# Side-chain changes in a minibinder against a VapC family toxin

A lone tyrosine stood out in the binding site, on a strand among hydrophobic and acidic residues. The target was a type II toxin-antitoxin system VapC family toxin from Caldilineaceae, and the binder was an 86-residue minibinder. All structures and binding effects here were computed, so experiments might show something different.

Target sequence: MNSPVCVDASFALKLVLAETHSDLVEAMWRGWIQQDVEIYAPAHLAFECTSVIRNHVYRKEITSEAGNEAFRSLHAQPISLIDPEVLNQRAWELAKQYQRPTAYDAYYLAAAELLNCELWTADRRLARAVIGSFPLLRLVGVDATAT

Starting binder sequence: MKMFFPPDMPPEEALRLGERLVRLAERDLRGLTSGDVVRIRMVIAMFSKVRRGFRRYVRRRGADPERSRRILRRLREVIEELRRLL

Modelled complex:
Amino acid sequence: MNSPVCVDASFALKLVLAETHSDLVEAMWRGWIQQDVEIYAPAHLAFECTSVIRNHVYRKEITSEAGNEAFRSLHAQPISLIDPEVLNQRAWELAKQYQRPTAYDAYYLAAAELLNCELWTADRRLARAVIGSFPLLRLVGVDATAT
Amino acid sequence: MKMFFPPDMPPEEALRLGERLVRLAERDLRGLTSGDVVRIRMVIAMFSKVRRGFRRYVRRRGADPERSRRILRRLREVIEELRRLL
């Protein structure tokens, strides 16, 4: 079996919202699906993405109709959700290690450690916080290259 | 998006997911050493929950008995091996 991959909300949202690097993320996603690569995330991915899409609609950055479609499309993606309970202790430790004000993003780091697989993110702040010391992290636009 | 083994999952899909999670657990075991205690405990916790969830699914919904027993046995064996690394 191919190694799985973990993604966070910033990566997954580029799939359903037109943002910088959405074309690259879409191509990566297609490749993963075609190669039968399993995609994982902590279950709060769903909560986080739902909230971001709702915020875009509320702020009138997209229409209500576009928000409904983005929500439906995201929910339909083949992402396997890990129960965050198994990640609690490690996420706590990682948040301390990387001086995060909340443990929120540390659950994604813990999930990648659990599966010993890459974590793909589009969040530059997270990448800067752990660059050079969390070797599983990959940043869209930096670690994704055309070949 | 899915949590593992929701009650309305078709049985063949649940069997394939269980078999895939066995392979993932075996991969994790091969990549771990006794010094990796935090990760070992986290992996044990995950696959223990996976095993309990699959057993619950099979009791309630039913699935091919031989494949089901094999999935449960393989997960137990991997969890036991991981515990020996602690």

The binder's N-terminal loop formed backbone hydrogen bonds with target H75, Q77, I79 and L81. Its first helix lay near the target tyrosine, Y40, and its second covered target V86, L87, R90 and L114.

## R23E, R27G and M42I

Together, R23E, R27G and M42I were predicted to impair binding severely. Binder R27 had hydrogen-bonded to target S3 and the backbone of L115 and N116. Binder M42 had packed against target L87, R90, E113 and L114, while R23 only grazed target M1. The variant could not be placed reliably, perhaps because glycine removed those bonds or branched isoleucine fitted poorly. The start remained the running best.

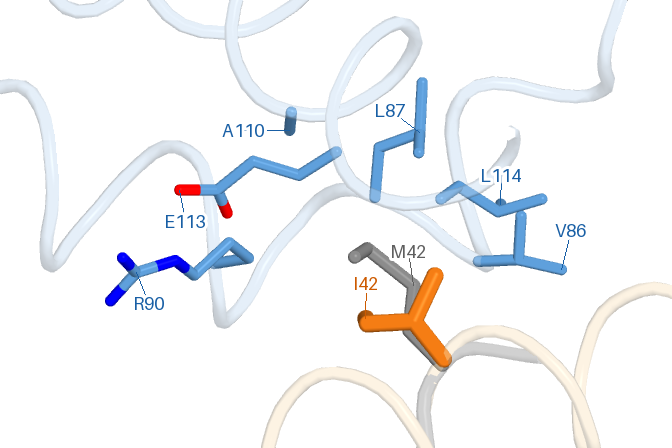
M42I overlaid on the earlier pose, with the old side chain gray, the new one orange and target residues including L87, R90, E113 and L114 blue. The close-ups each come from a single predicted structure, whose polar contacts are dashed; the description keeps to bonds found in a majority of the models.

## V37P and E66R

The V37P and E66R variant was predicted to bind better and became the running best. Neither position, in the binder's second and third helices respectively, touched the target consistently before or after. The contacts did not explain the gain.

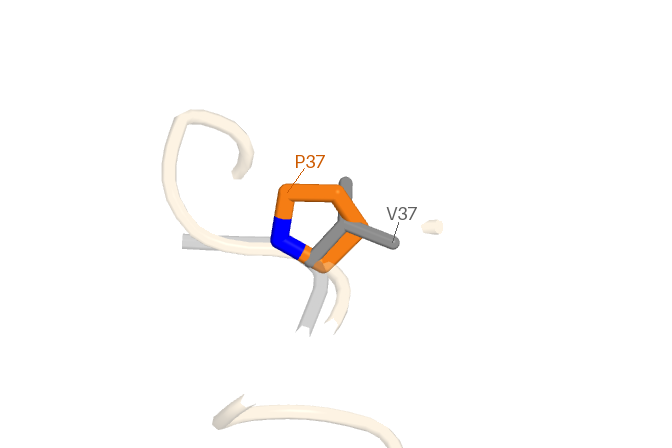
V37P, with no target residue near enough to be drawn.

## L21Q and V38S

The modelled interface after L21Q and V38S was less stable, and both were dropped. Binder Q21 hydrogen-bonded to target Y40, which leucine had only brushed, but binder F4 lost its packing on that ring. S38 gave up valine's packing against target R90. These losses may have outweighed the new bond and an added contact between binder M42 and target E113.

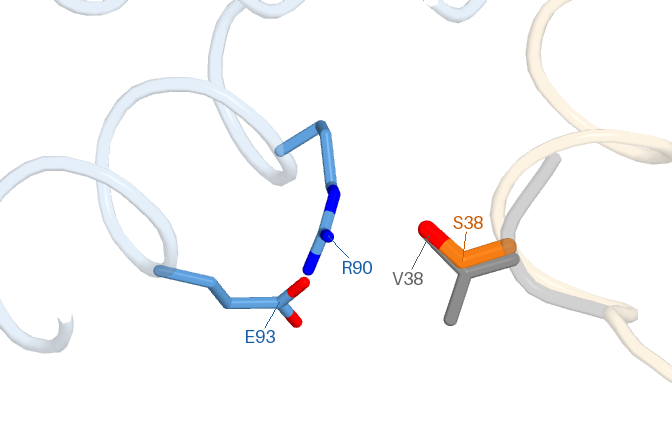
V38S beside target R90 and E93.

## M1L and R20E

M1L with R20E was expected to weaken binding greatly and was not kept. Binder M1 had nestled among target L45, A46, L74, H75, I79 and L81, and binder R20 had formed a salt bridge with target E38. No dependable binding geometry emerged. Leucine may have fitted the pocket poorly, and glutamate would have faced a like charge.

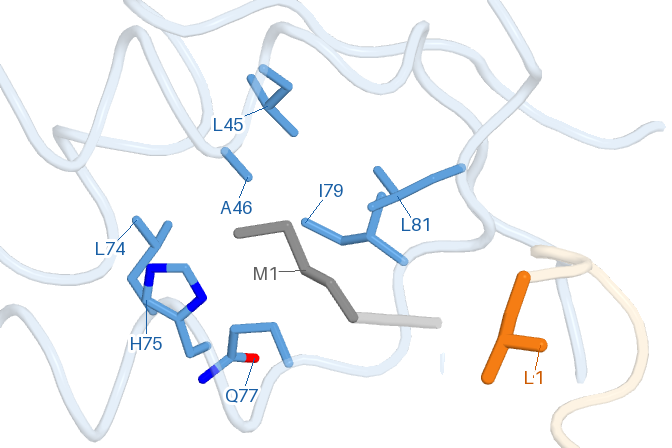
M1L overlaid on the earlier pose, among target L45, A46, L74, H75, I79 and L81.

## K2R and M46F

The K2R and M46F variant bound about equally in the prediction, leaving the running best unchanged. Binder R2 kept lysine's hydrogen bonds to target I79 and L81, which used only backbone atoms. At binder position 46, methionine had touched target L114 and L115, whereas phenylalanine reached I82, V86 and L114. Small gains and losses elsewhere also suggested an even trade.

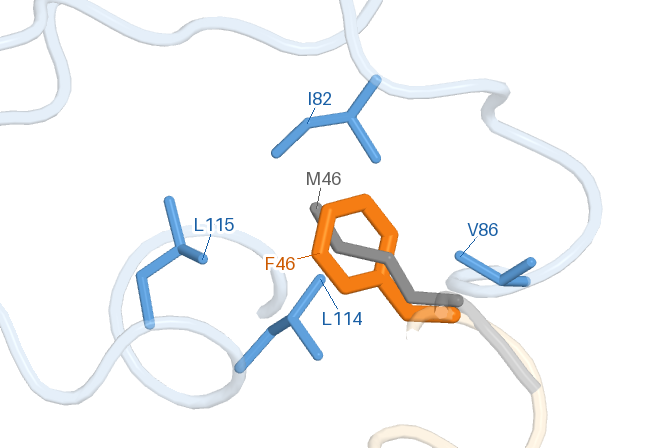
M46F with target I82, V86, L114 and L115.

## M3Q and L24M

After M3Q and L24M, the computed interface was far less stable, and the pair was discarded. Binder M3 had rested on target A43, L81 and D83, and binder L24 on target M1, P4, Y40 and L115. The variant's placement was uncertain. Polar glutamine or the more flexible methionine may have disrupted these largely hydrophobic contacts.

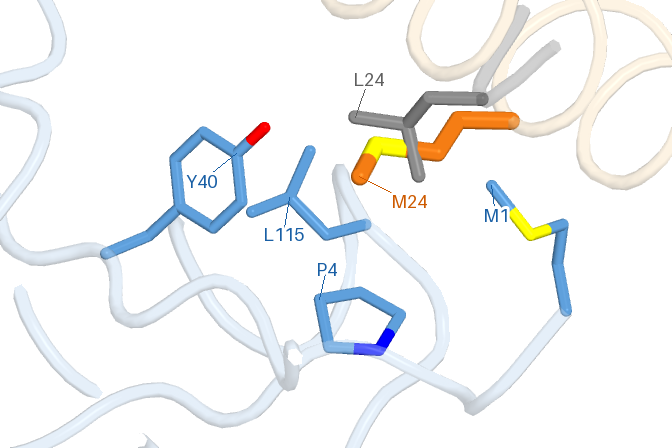
L24M with target M1, P4, Y40 and L115.

## D28L and M46F

D28L with M46F was predicted to improve binding, and both were carried forward. Binder D28 had scarcely reached target L114 and L115, whereas leucine packed against L115. F46 again met target I82, V86 and L114. Binder L24 lost contact with target Y40 and L115, and R27 lost its bond to target S3. Since M46F had brought no gain alongside K2R, replacing a charge beside the target's leucines plausibly helped, alone or in concert with the ring.

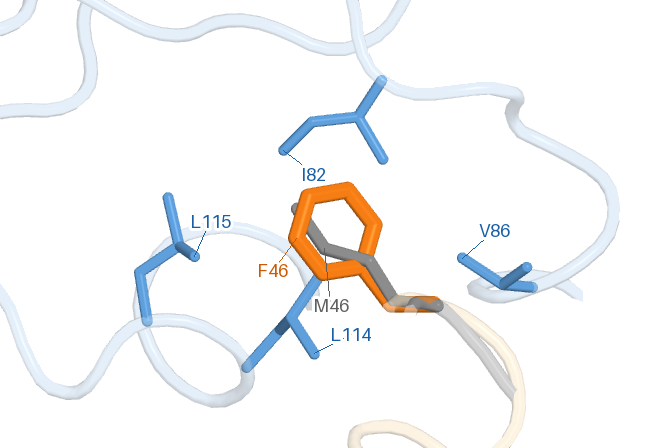
M46F amid target I82, V86, L114 and L115.

## L24I, R27M and F46V

The L24I, R27M and F46V variant was modelled as binding far worse and was set aside. Binder L24 had contacted target M1 and P4, R27 had bonded to the target L115 backbone, and F46 had covered target I82, V86 and L114. No reliable pose was found. Methionine lacks arginine's hydrogen-bond donors and valine lacks phenylalanine's reach, but no single cause was isolated.

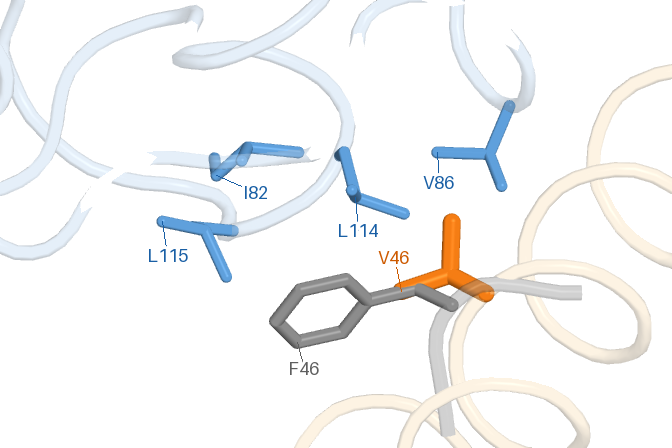
F46V with target I82, V86, L114 and L115.

## F4T, L24H and R39A

The predicted interface after F4T, L24H and R39A was much less stable, so none was retained. Binder F4 had packed against target Y40 and S80, whereas threonine merely grazed L81. A39 lost arginine's bond to the target E113 backbone and its packing on E113 and N116. Binder H24 touched target P4 and L115 and bonded to the L115 backbone, and binder D36 gained a salt bridge to target R90 while approaching like-charged E93. The gains apparently failed to cover the losses.

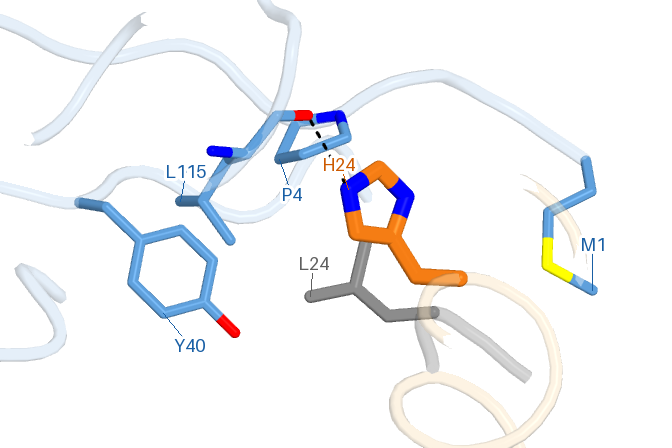
L24H with target M1, P4, Y40 and L115.

## K2R and V38S

K2R with V38S made little difference to predicted binding, and the running best stood. Binder R2 preserved the backbone bonds to target I79 and L81. S38 exchanged packing on target R90 for a hydrogen bond to E93, possibly of similar value.

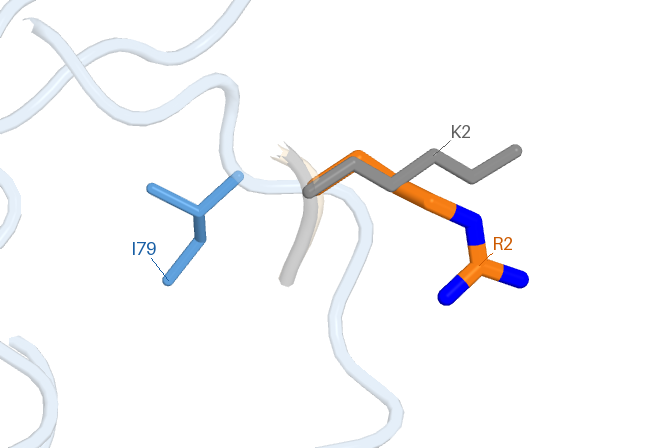
K2R beside target I79.

## K2R and F4P

The K2R and F4P variant was expected to bind about as well and was not adopted. The backbone bonds of binder residue 2 persisted, while proline gave up target Y40 and S80 and only skimmed L81. Binder F46 traded target V86 for L115. The aromatic ring at binder position 4 therefore seemed dispensable.

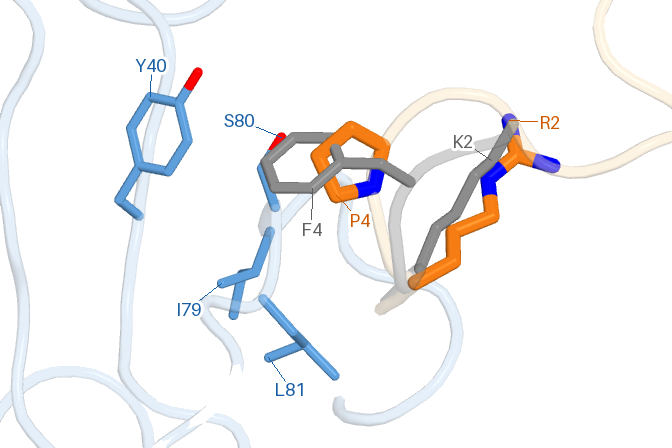
K2R and F4P with target Y40, I79, S80 and L81.

## K2R, F4P and L21Q

With K2R, F4P and L21Q, the modelled interface was more stable, and all three entered the running best. The loop contacts matched the preceding variant, and binder F46 again lost target V86, but Q21 now hydrogen-bonded to target Y40. L21Q was the only difference between the two variants, which isolated its benefit in this setting. Its earlier poor showing alongside V38S might have reflected competition with binder F4 for the tyrosine.

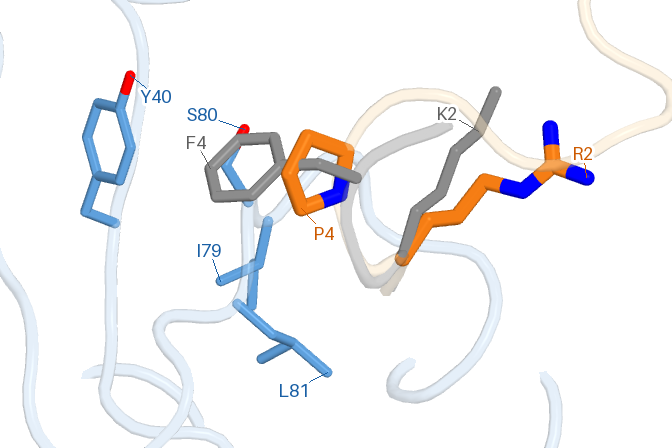
K2R and F4P near target Y40, I79, S80 and L81.

## V38S and R60E

V38S and R60E left computed binding about the same and were not kept. Binder S38 lost valine's packing on target R90 and lightly touched E93, while position 60 had no steady contact with either charge. The valine's contribution appeared small.

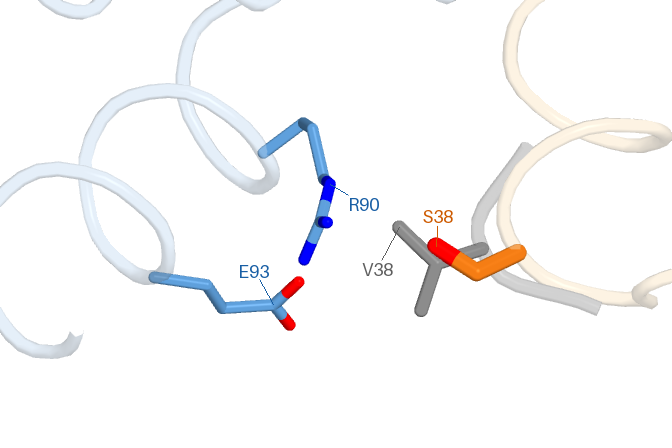
V38S with target R90 and E93.

## L15V and V38S

The L15V and V38S variant was predicted to bind about equally, so the running best held. Binder position 15, in the first helix, made no lasting contact before or after. S38 only brushed target R90 and E93, again suggesting a tolerant position.

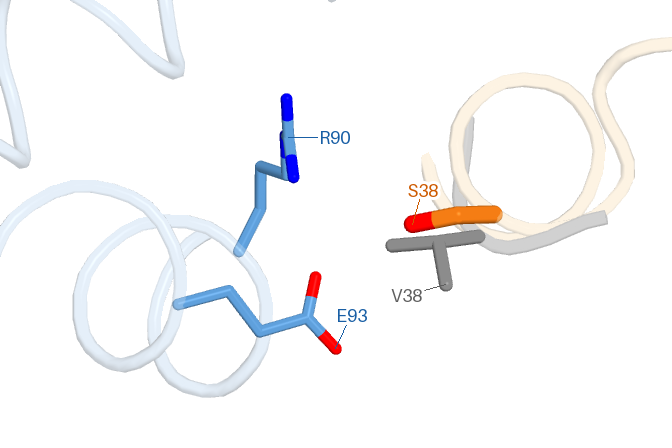
V38S near target R90 and E93.

## M1I, L28F and F46L

The computed interface after M1I, L28F and F46L was far less stable, and the variant was rejected. All three binder positions had made hydrophobic contacts: M1 in the pocket around target L45 and L74, L28 on target L115, and F46 on target I82 and L114. The variant could not be positioned with confidence. Because every replacement was also hydrophobic, shape probably mattered at one or more of these sites.

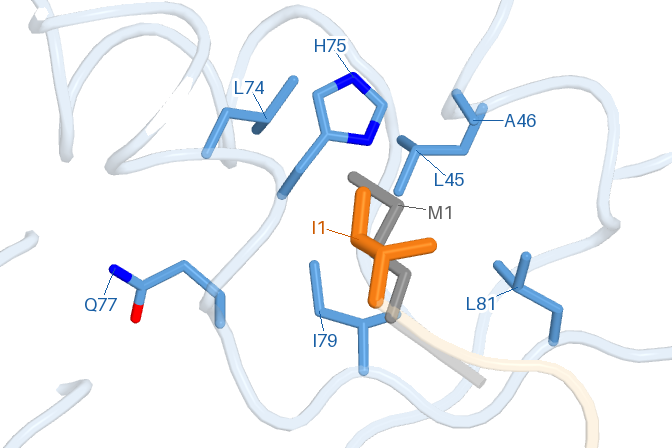
M1I among target L45, A46, L74, H75, I79 and L81.

## R2V and A45E

R2V with A45E was predicted to impair binding and was dropped. Binder V2 kept the backbone bonds to target I79 and L81. E45 still packed against target V86, as alanine had, but brought a negative charge close to E85. Repulsion was a plausible cause, although binder R20 also lost packing on target E38 and R2V could have contributed.

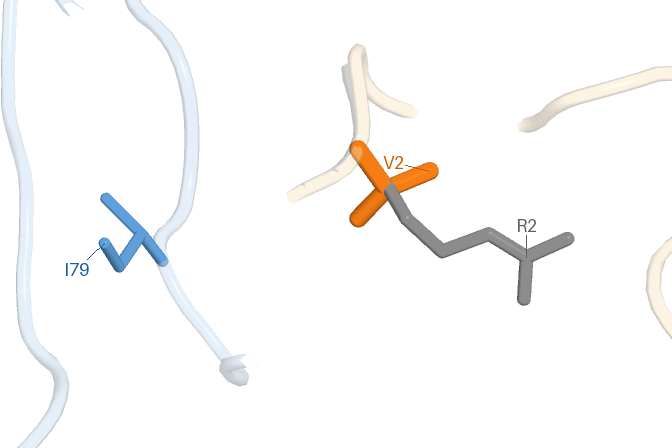
R2V beside target I79.

## R27V, L28E and R39H

The R27V, L28E and R39H variant bound far worse in the prediction and was discarded. Binder V27 lost arginine's bond to the target L115 backbone and hardly reached target M1. E28 still lay against target L115, putting a charge on a hydrophobic side chain. Since H39 retained the bond to the target E113 backbone, the first two changes seemed the likelier causes.

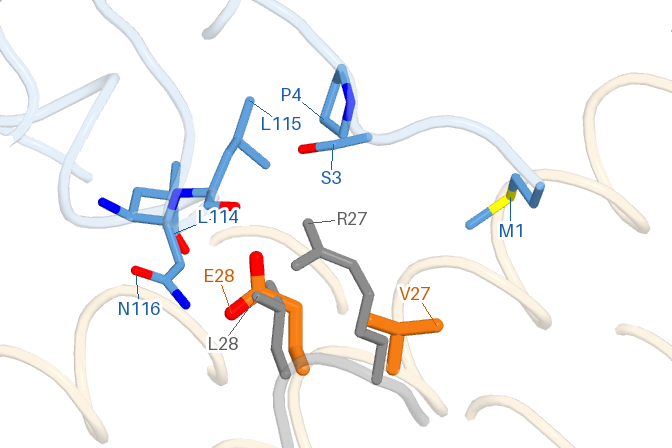
L28E and R27V with target M1, S3, P4, L114, L115 and N116.

## The final design

The overall best design carried K2R, F4P, L21Q, D28L, V37P, M46F and E66R. It was predicted to bind far better than the start, with a confidently modelled interface.

Final binder sequence: MRMPFPPDMPPEEALRLGERQVRLAERLLRGLTSGDPVRIRMVIAFFSKVRRGFRRYVRRRGADPRRSRRILRRLREVIEELRRLL

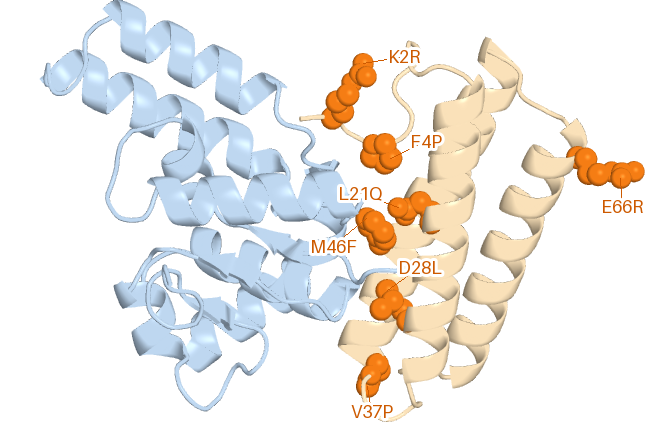
The final complex, with the target pale blue, the binder pale orange and side chains that differ from the start as orange spheres.

## What this target wants from a binder

The predictions favored an N-terminal loop with methionine at position 1, filling the pocket around target L45 and L74, and at position 3, lying on target L81. Binder position 2 bonded through its backbone and accepted lysine or arginine. On the binder's helices, hydrophobic L24, L28, M42 and F46 covered target P4, I82, L87, L114 and L115.

The favored polar contacts were binder R27 and R39 bonding to the target backbone at L115 and E113, and binder Q21 bonding to target Y40 when position 4 was proline. Binder R20 and K49 supplied positive partners for target E38, D83 and E85. Binder position 38 usually tolerated serine.

The predictions disfavored variants with acidic residues at binder positions 20, 28 or 45, without arginine at 27, or with M1, M3, L24 or M42 replaced, even by another hydrophobic residue in the cases tried. These changes always came in combination, so each individual preference remained an inference.